The target was a DUF7832 domain-containing protein from Gammaproteobacteria.

Target sequence: MMSEVYATVQFGREQDNTQLLGVIVAFLASRDLLDNVLVARHGSAVARLKMQDLKGAEFLTTVLDGELCAEHCNDLGRAFCKANLQGEAGAELAAMVADSQVQDWQLFDELLPKMSQSLRALAAPKRGLKQLAAKVLQFPTRKR

Starting minibinder sequence: QNYGYTARFLIKEARRLKRKVKSPAAKRLLERIIKYLEKEGDSVSQPDFAQIMAILSRQADEVQ

This is the structural model for those sequences.
């Protein structure tokens, strides 16, 4: 019943995560990773976000009520949030934001290659790692 | 800084809205805003005040 919360907006100089979360939400919208019911219900806001007429932080705090949850995302979006708001990948993105001298859509552009790479890795078949290992090591592979 | 933008005024408005919003997420957001304003008081920067006012204004529109 309760949807998993991936991140919440925090206030304060050391706890402020609005730029990071705003960029994440903007990426989710740009790559069609938001839940279809959410998109239908908030079509104008989603369209403005995709056209960069609305900032990700504004969408997060006004449409998502300051929390990014599993219910806001489709299946691939959920995988993306888990991979990029936690662990090493999450820490890496947060460090990039902390080191950046720009905000909002310029920050989005700085993070876009990393987020896109992460998304491609999530969509890749698991067989890719197995096939690579077999090719490099000449694994004895059973054939039919 | 105008008296109408003092932390006390915004806390009162946030508490009023917290009672009226239906979304549990909105209630939690408003709770975080209240606690932040209670902690920082007059130390809150003008950009932070502006952001909080925008959030409160949006939530007020949602409950109308």
């Amino acid at each position: 019943m309760m949807s998993e919360v991936y991140a919440t907006v925090q206030f304060g100089r050391e706890q402020d995560n609005t730029q990071l979360l705003g960029v994440i939400v903007a990426f989710l919208a740009s790559r069609d990773l938001l839940d279809n019911v959410l998109v239908a219900r908030h079509g104008s806001a989603v369209a403005r976000l995709k056209m960069q007429d609305l900032k990700g932080a504004e969408f997060l705090t006004t449409v998502l009520d300051g929390e990014l949850c599993a219910e806001h995302c489709n299946d691939l979006g959920r995988a993306f949030c888990k991979a990029n708001l936690q662990g090493e990948a999450g820490a890496e993105l947060a460090a990039m934001v902390a080191d950046s001298q720009v905000q909002d859509w310029q920050l989005f552009d700085e993070l876009l290659p990393k987020m896109s790479q992460s998304l491609r890795a999530l969509a890749a078949p698991k067989r890719g790692l197995k096939q690579l290992a077999a090719k490099v090591l000449q694994f004895p592979t059973r054939k039919r | 800084q105008n008296y109408g933008y003092t932390a006390r005024f915004l806390i009162k408005e946030a508490r009023r809205l917290k009672r009226k919003v239906k979304s549990p997420a909105a209630k939690r957001l408003l709770e975080r805003i209240i606690k932040y304003l209670e902690k920082e008081g007059d130390s809150v920067s003008q950009p932070d005040f502006a952001q909080i006012m925008a959030i409160l204004s949006r939530q007020a529109d949602e409950v109308q």

Every structure and effect on binding described here was computed, not measured in an experiment.

## Arg58 to Lys

In the binder's third helix, Arg58 rested against the target's Thr62. Swapping it for Lys came out ahead in the prediction, and this variant became the working design. Lys58 still touched Thr62, but added a hydrogen bond to its backbone and a salt bridge to target Asp65. The shorter side chain probably placed its positive charge more favorably.

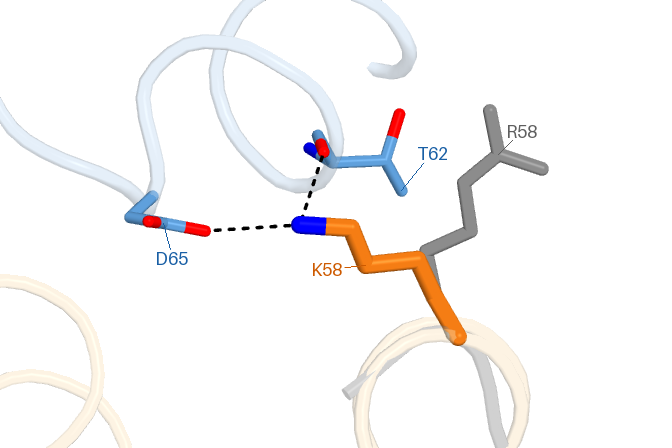
Binder Arg58 to Lys, with the old side chain in gray, the new one in orange, and target Thr62 and Asp65 in blue. Dashes in these pictures mark polar contacts in a single prediction; a bond that most other predictions lack is treated as absent in the text.

## Lys58 to Met

Met replaced the binder's new Lys58, the partner of target Thr62 and Asp65. The variant was expected to be a weaker binder. Met58 lay against target Glu58 and Thr62, but those contacts apparently could not make up for the lost hydrogen bond and salt bridge.

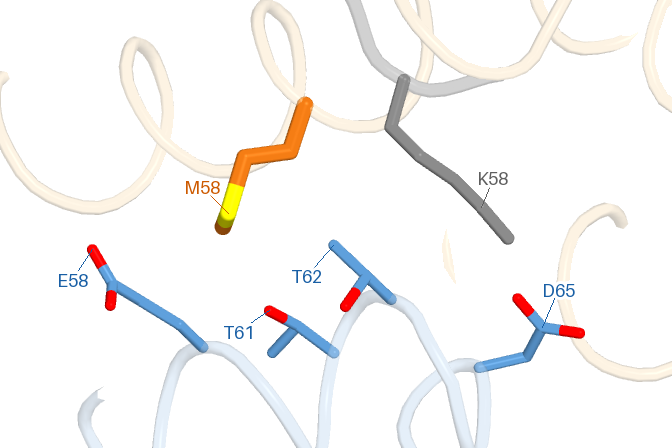
Binder Lys58 to Met, beside target Glu58, Thr61, Thr62 and Asp65.

## Ile55 to Met

Ile55, on the binder's third helix, sat against target Phe11 and Thr61. With Met there, the design fell far behind in the prediction. No reliable bound arrangement emerged, so contacts could not explain the drop, though a longer, more flexible side chain may have fitted poorly.

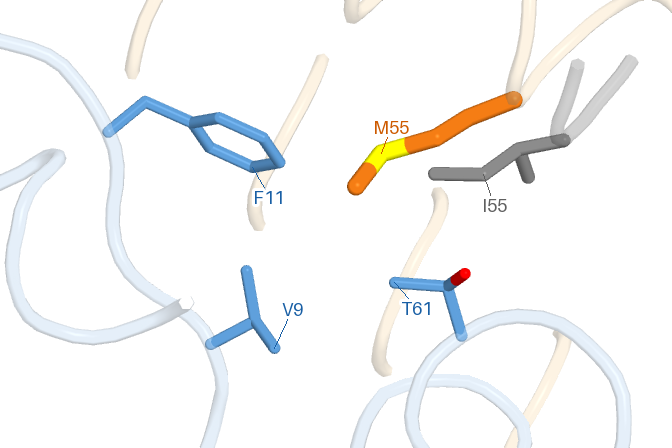
Binder Ile55 to Met, with target Val9, Phe11 and Thr61.

## Ala26 to Glu

This swap put Glu in the binder's second helix, where Ala26 just grazed target Asp65. A far weaker binder was predicted, and its position on the target was uncertain. A larger, negative side chain next to an aspartate plausibly brought both crowding and repulsion.

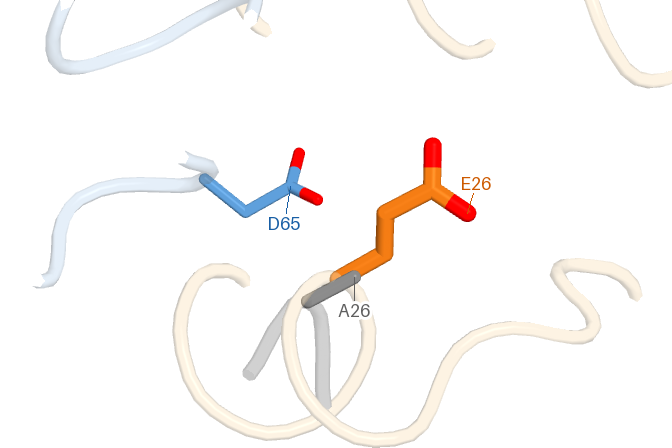
Binder Ala26 to Glu, near target Asp65.

## Ala26 to Asp

The same binder alanine, at the edge of target Asp65, was next changed to Asp. This variant came out far behind in the prediction, with no dependable placement. Shortening the acid did not help, consistent with charge repulsion, although Asp is also bulkier than Ala.

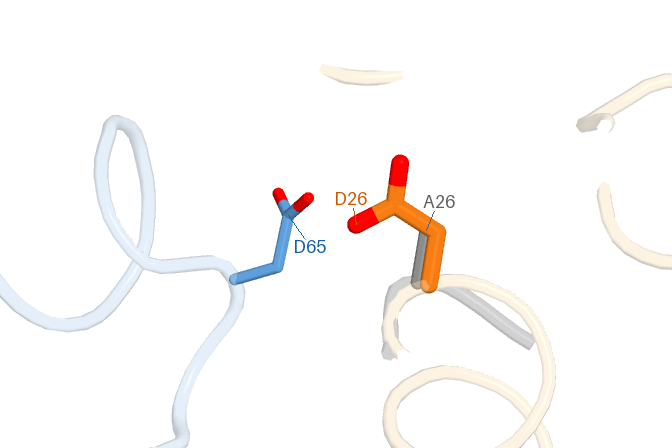
Binder Ala26 to Asp, overlaid on the earlier design's pose beside target Asp65.

## Ile33 to Phe

The binder's Ile33, which met target Phe11 from the second helix, became Phe. Predicted binding weakened. Phe33 reached the same target residue and gained no other partner, suggesting that branched Ile fitted against that ring better than another ring did.

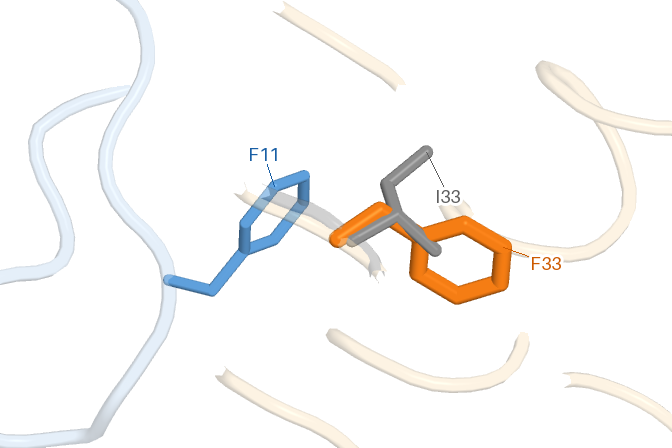
Binder Ile33 to Phe, next to target Phe11.

## Ile55 to Val

Swapping binder Ile55 for Val trimmed a carbon from a side chain touching target Phe11 and Thr61. The prediction was essentially unchanged, and Ile stayed. Val55 held on to Thr61 but lost Phe11, while binder Gln51 settled against Thr61, perhaps compensating.

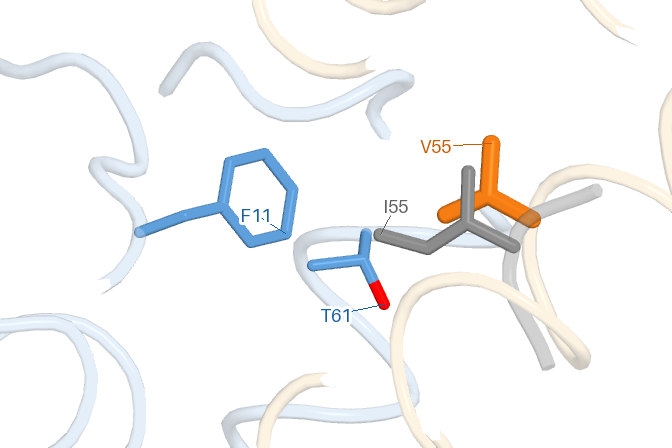
Binder Ile55 to Val, with target Phe11 and Thr61.

## Lys58 to Leu

Leu took the place of binder Lys58, which bonded to the target's Thr62 backbone and Asp65 side chain. The result was expected to bind far more weakly and could not be placed reliably. Like Met, Leu cannot make those polar links, and its branched shape may have been a further handicap.

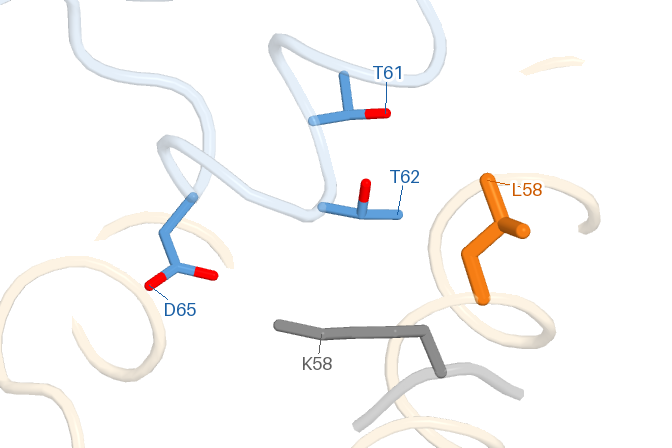
Binder Lys58 to Leu, alongside target Thr61, Thr62 and Asp65.

## Arg28 to Glu

Arg28, in the binder's second helix, formed a salt bridge with target Glu67. Reversing its charge with Glu put the variant behind in the prediction. Glu28 found no lasting partner, and although binder Ala25 now leaned on Glu67, that probably did not replace the charge pair.

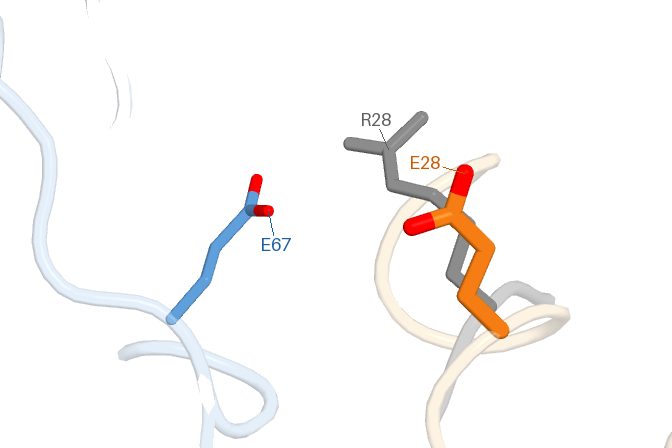
Binder Arg28 to Glu, near target Glu67.

## Pro47 to Glu

Pro47, in the binder's third helix, had no consistent contact with the target and was changed to Glu. The variant came out ahead in the prediction and became the working design. Glu47 did not engage the target either, so contacts left the gain unexplained. One possibility is that replacing proline steadied the helix.

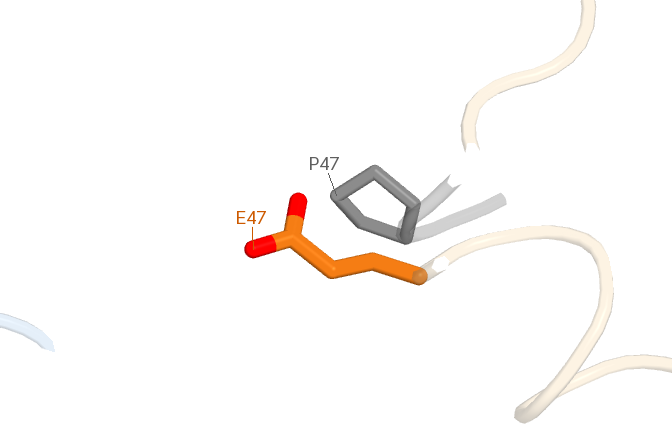
Binder Pro47 to Glu, with no target residue close enough to be drawn.

## Ala25 to Tyr

Ala25 in the binder's second helix lightly brushed target Asp65 and Glu67. Putting Tyr there gave a far weaker predicted binder with no well-defined bound position. The large ring may have lacked room where the two proteins approached each other.

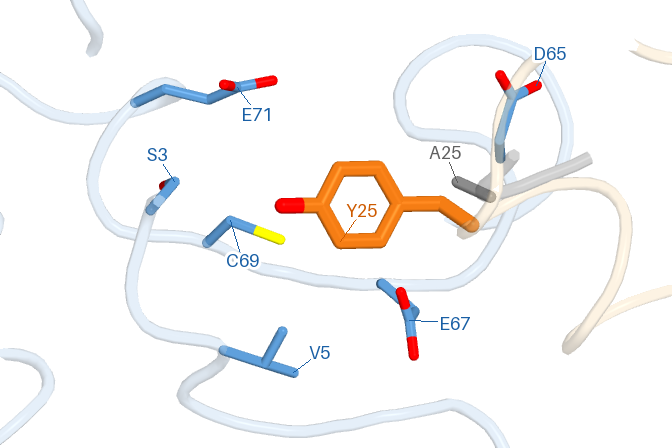
Binder Ala25 to Tyr, among target residues including Asp65, Glu67 and Cys69.

## Tyr36 to Phe

The binder's Tyr36 lay against target Phe11 and Gly12 from the second helix, and swapping it for Phe removed only its hydroxyl. The variant came out behind in the prediction. Phe36 touched the same residues, so the contacts did not reveal why the hydroxyl mattered.

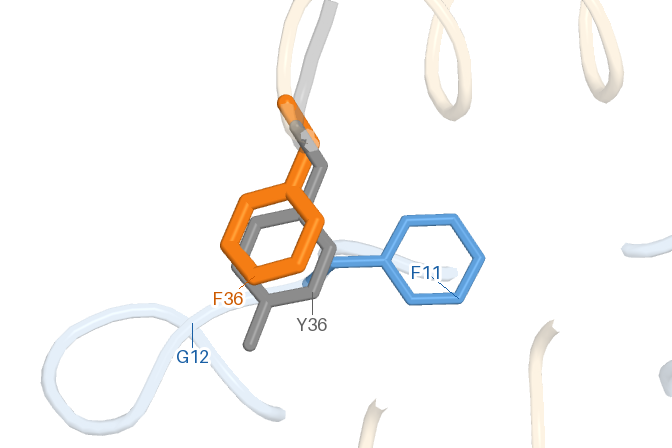
Binder Tyr36 to Phe, beside target Phe11 and Gly12.

## Ile55 to Lys

Binder Ile55, still against target Phe11 and Thr61, was swapped for Lys. Expected binding dropped sharply, and the complex had no trustworthy arrangement. Burying a charge is costly, but given the result with Met, side-chain length may have mattered too.

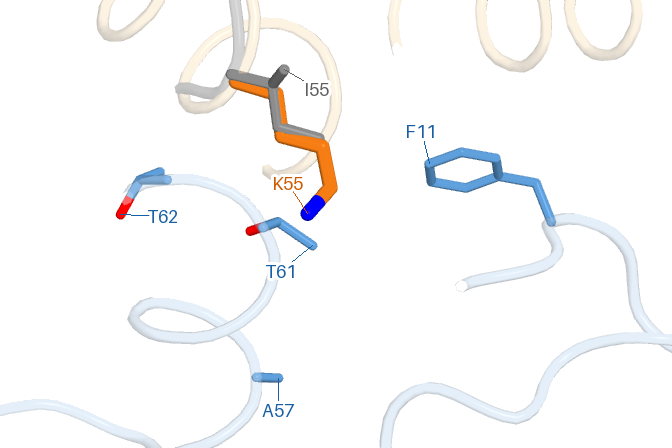
Binder Ile55 to Lys, overlaid on the earlier design's pose with target Phe11, Ala57, Thr61 and Thr62.

## Gln51 to Leu

From the binder's third helix, Gln51 only skimmed target Phe11, Thr18, Ala57 and Thr61. The swap to Leu came out far ahead in the prediction and joined Lys58 and Glu47 in the working design. Leu51 nestled against Ala57, Glu58 and Thr61 on a target helix, while binder Ile55 lost touch with Phe11. Trading a loosely held polar group for snug hydrophobic contact likely drove the gain.

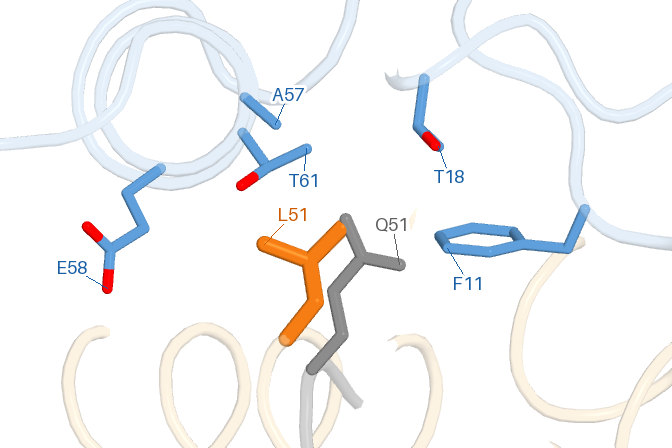
Binder Gln51 to Leu, with target Phe11, Thr18, Ala57, Glu58 and Thr61.

## Ile55 to Val, beside Leu51

With Leu51 in place, binder Ile55 touched only target Thr61, and Val was tried again. The variant finished about level in the prediction and was not kept. Val55 preserved the Thr61 contact, so the smaller branched side chain seemed sufficient.

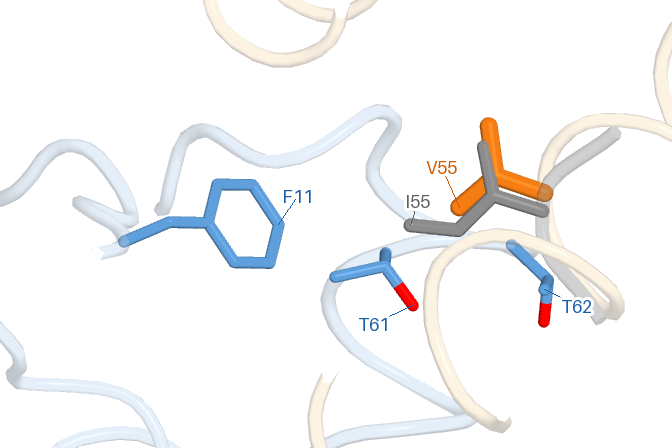
Binder Ile55 to Val, near target Phe11, Thr61 and Thr62.

## Leu29 to Phe

Leu29, on the binder's second helix, sat among target Phe11, Thr61, Asp65 and Gly66. The Phe variant was expected to be a far weaker binder. Phe29 kept those neighbors and added target Val9, binder Arg32 gained a hydrogen bond to the Gly66 backbone, and binder Ile52 met Phe11. However, binder Ser23 lost its hydrogen bond to Asp65, and binder Leu51 left target Ala57. The ring probably pushed the interface out of its preferred fit.

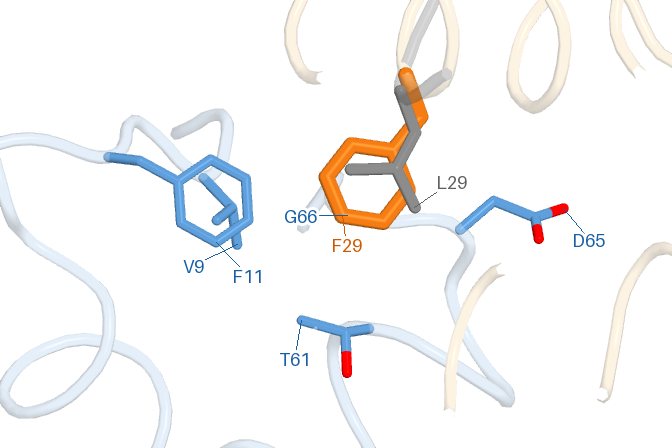
Binder Leu29 to Phe, among target Val9, Phe11, Thr61, Asp65 and Gly66.

## Leu29 to Ala

Ala then replaced binder Leu29 amid target Phe11, Thr61, Asp65 and Gly66. This variant fell behind in the prediction, with Ala29 reaching only Asp65. Binder Ser23 and Arg32 lost their hydrogen bonds to target Asp65 and Val9, respectively, and binder Ile33 left Phe11. Arg32 instead bonded to the Asp65 backbone, and binder Asp48 reached target Phe11 and Gly12. These shifts apparently could not offset the missing hydrophobic bulk.

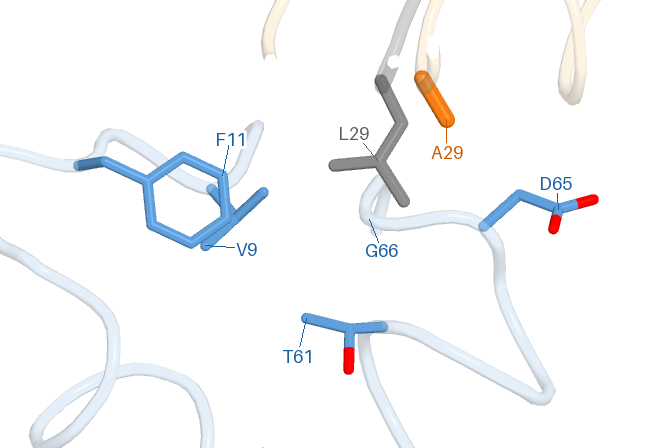
Binder Leu29 to Ala, with target Val9, Phe11, Thr61, Asp65 and Gly66.

## Ile52 to Thr

Ile52, in the binder's third helix, made glancing contact with target Phe11 before its swap to Thr. Predicted binding hardly moved, and the working design kept Ile. Thr52 had no regular target partner, while binder Glu40 gained contact with target Gly12 and a hydrogen bond to the target's Arg13 backbone. Position 52 seemed peripheral.

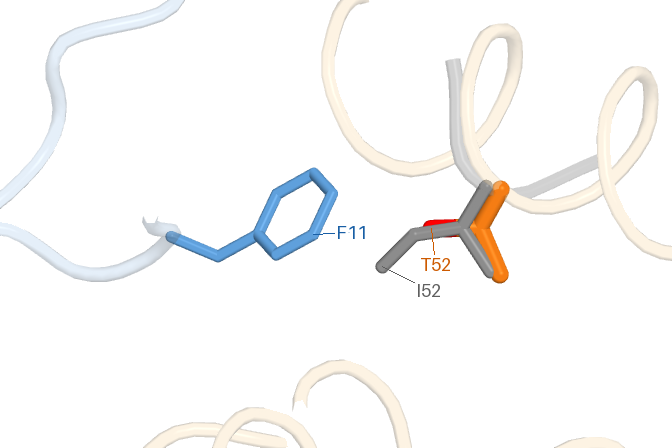
Binder Ile52 to Thr, near target Phe11.

## What the target wants

The best design overall combined Arg58 to Lys, Pro47 to Glu and Gln51 to Leu. It came out far ahead of the start in the prediction, with a confidently modelled interface.

Final sequence: QNYGYTARFLIKEARRLKRKVKSPAAKRLLERIIKYLEKEGDSVSQEDFALIMAILSKQADEVQ

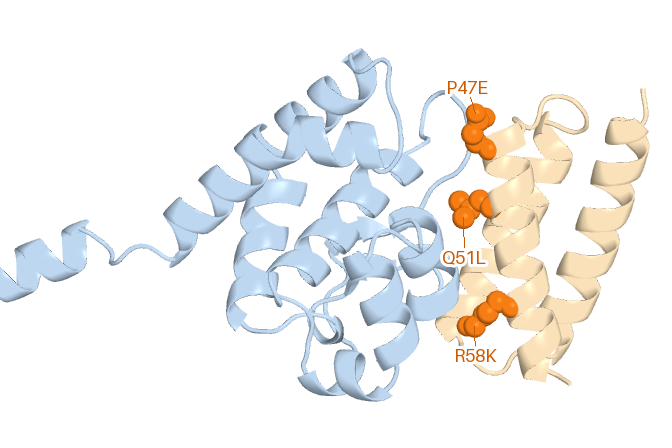
The final complex, with the target in pale blue, the binder in pale orange and the changed side chains as orange spheres.

The predictions favored a closely fitted hydrophobic center around target Phe11 and Thr61. On the binder, that meant Leu at 51, Leu rather than Ala or Phe at 29, Ile rather than Phe at 33, and Ile or Val at 55. Tyr was preferred to Phe at 36.

Around that center, they favored polar partners for the target's acids: binder Lys58 for Asp65 and binder Arg28 for Glu67. Binder Ser23 and Gln59 also hydrogen-bonded to Asp65, though neither was varied. Away from direct contact, Glu did better than Pro at binder position 47.

The binder changes they disfavored were acids at 26 or 28, hydrophobic replacements for Lys58, long side chains at 55, and aromatic rings at 25, 29 or 33.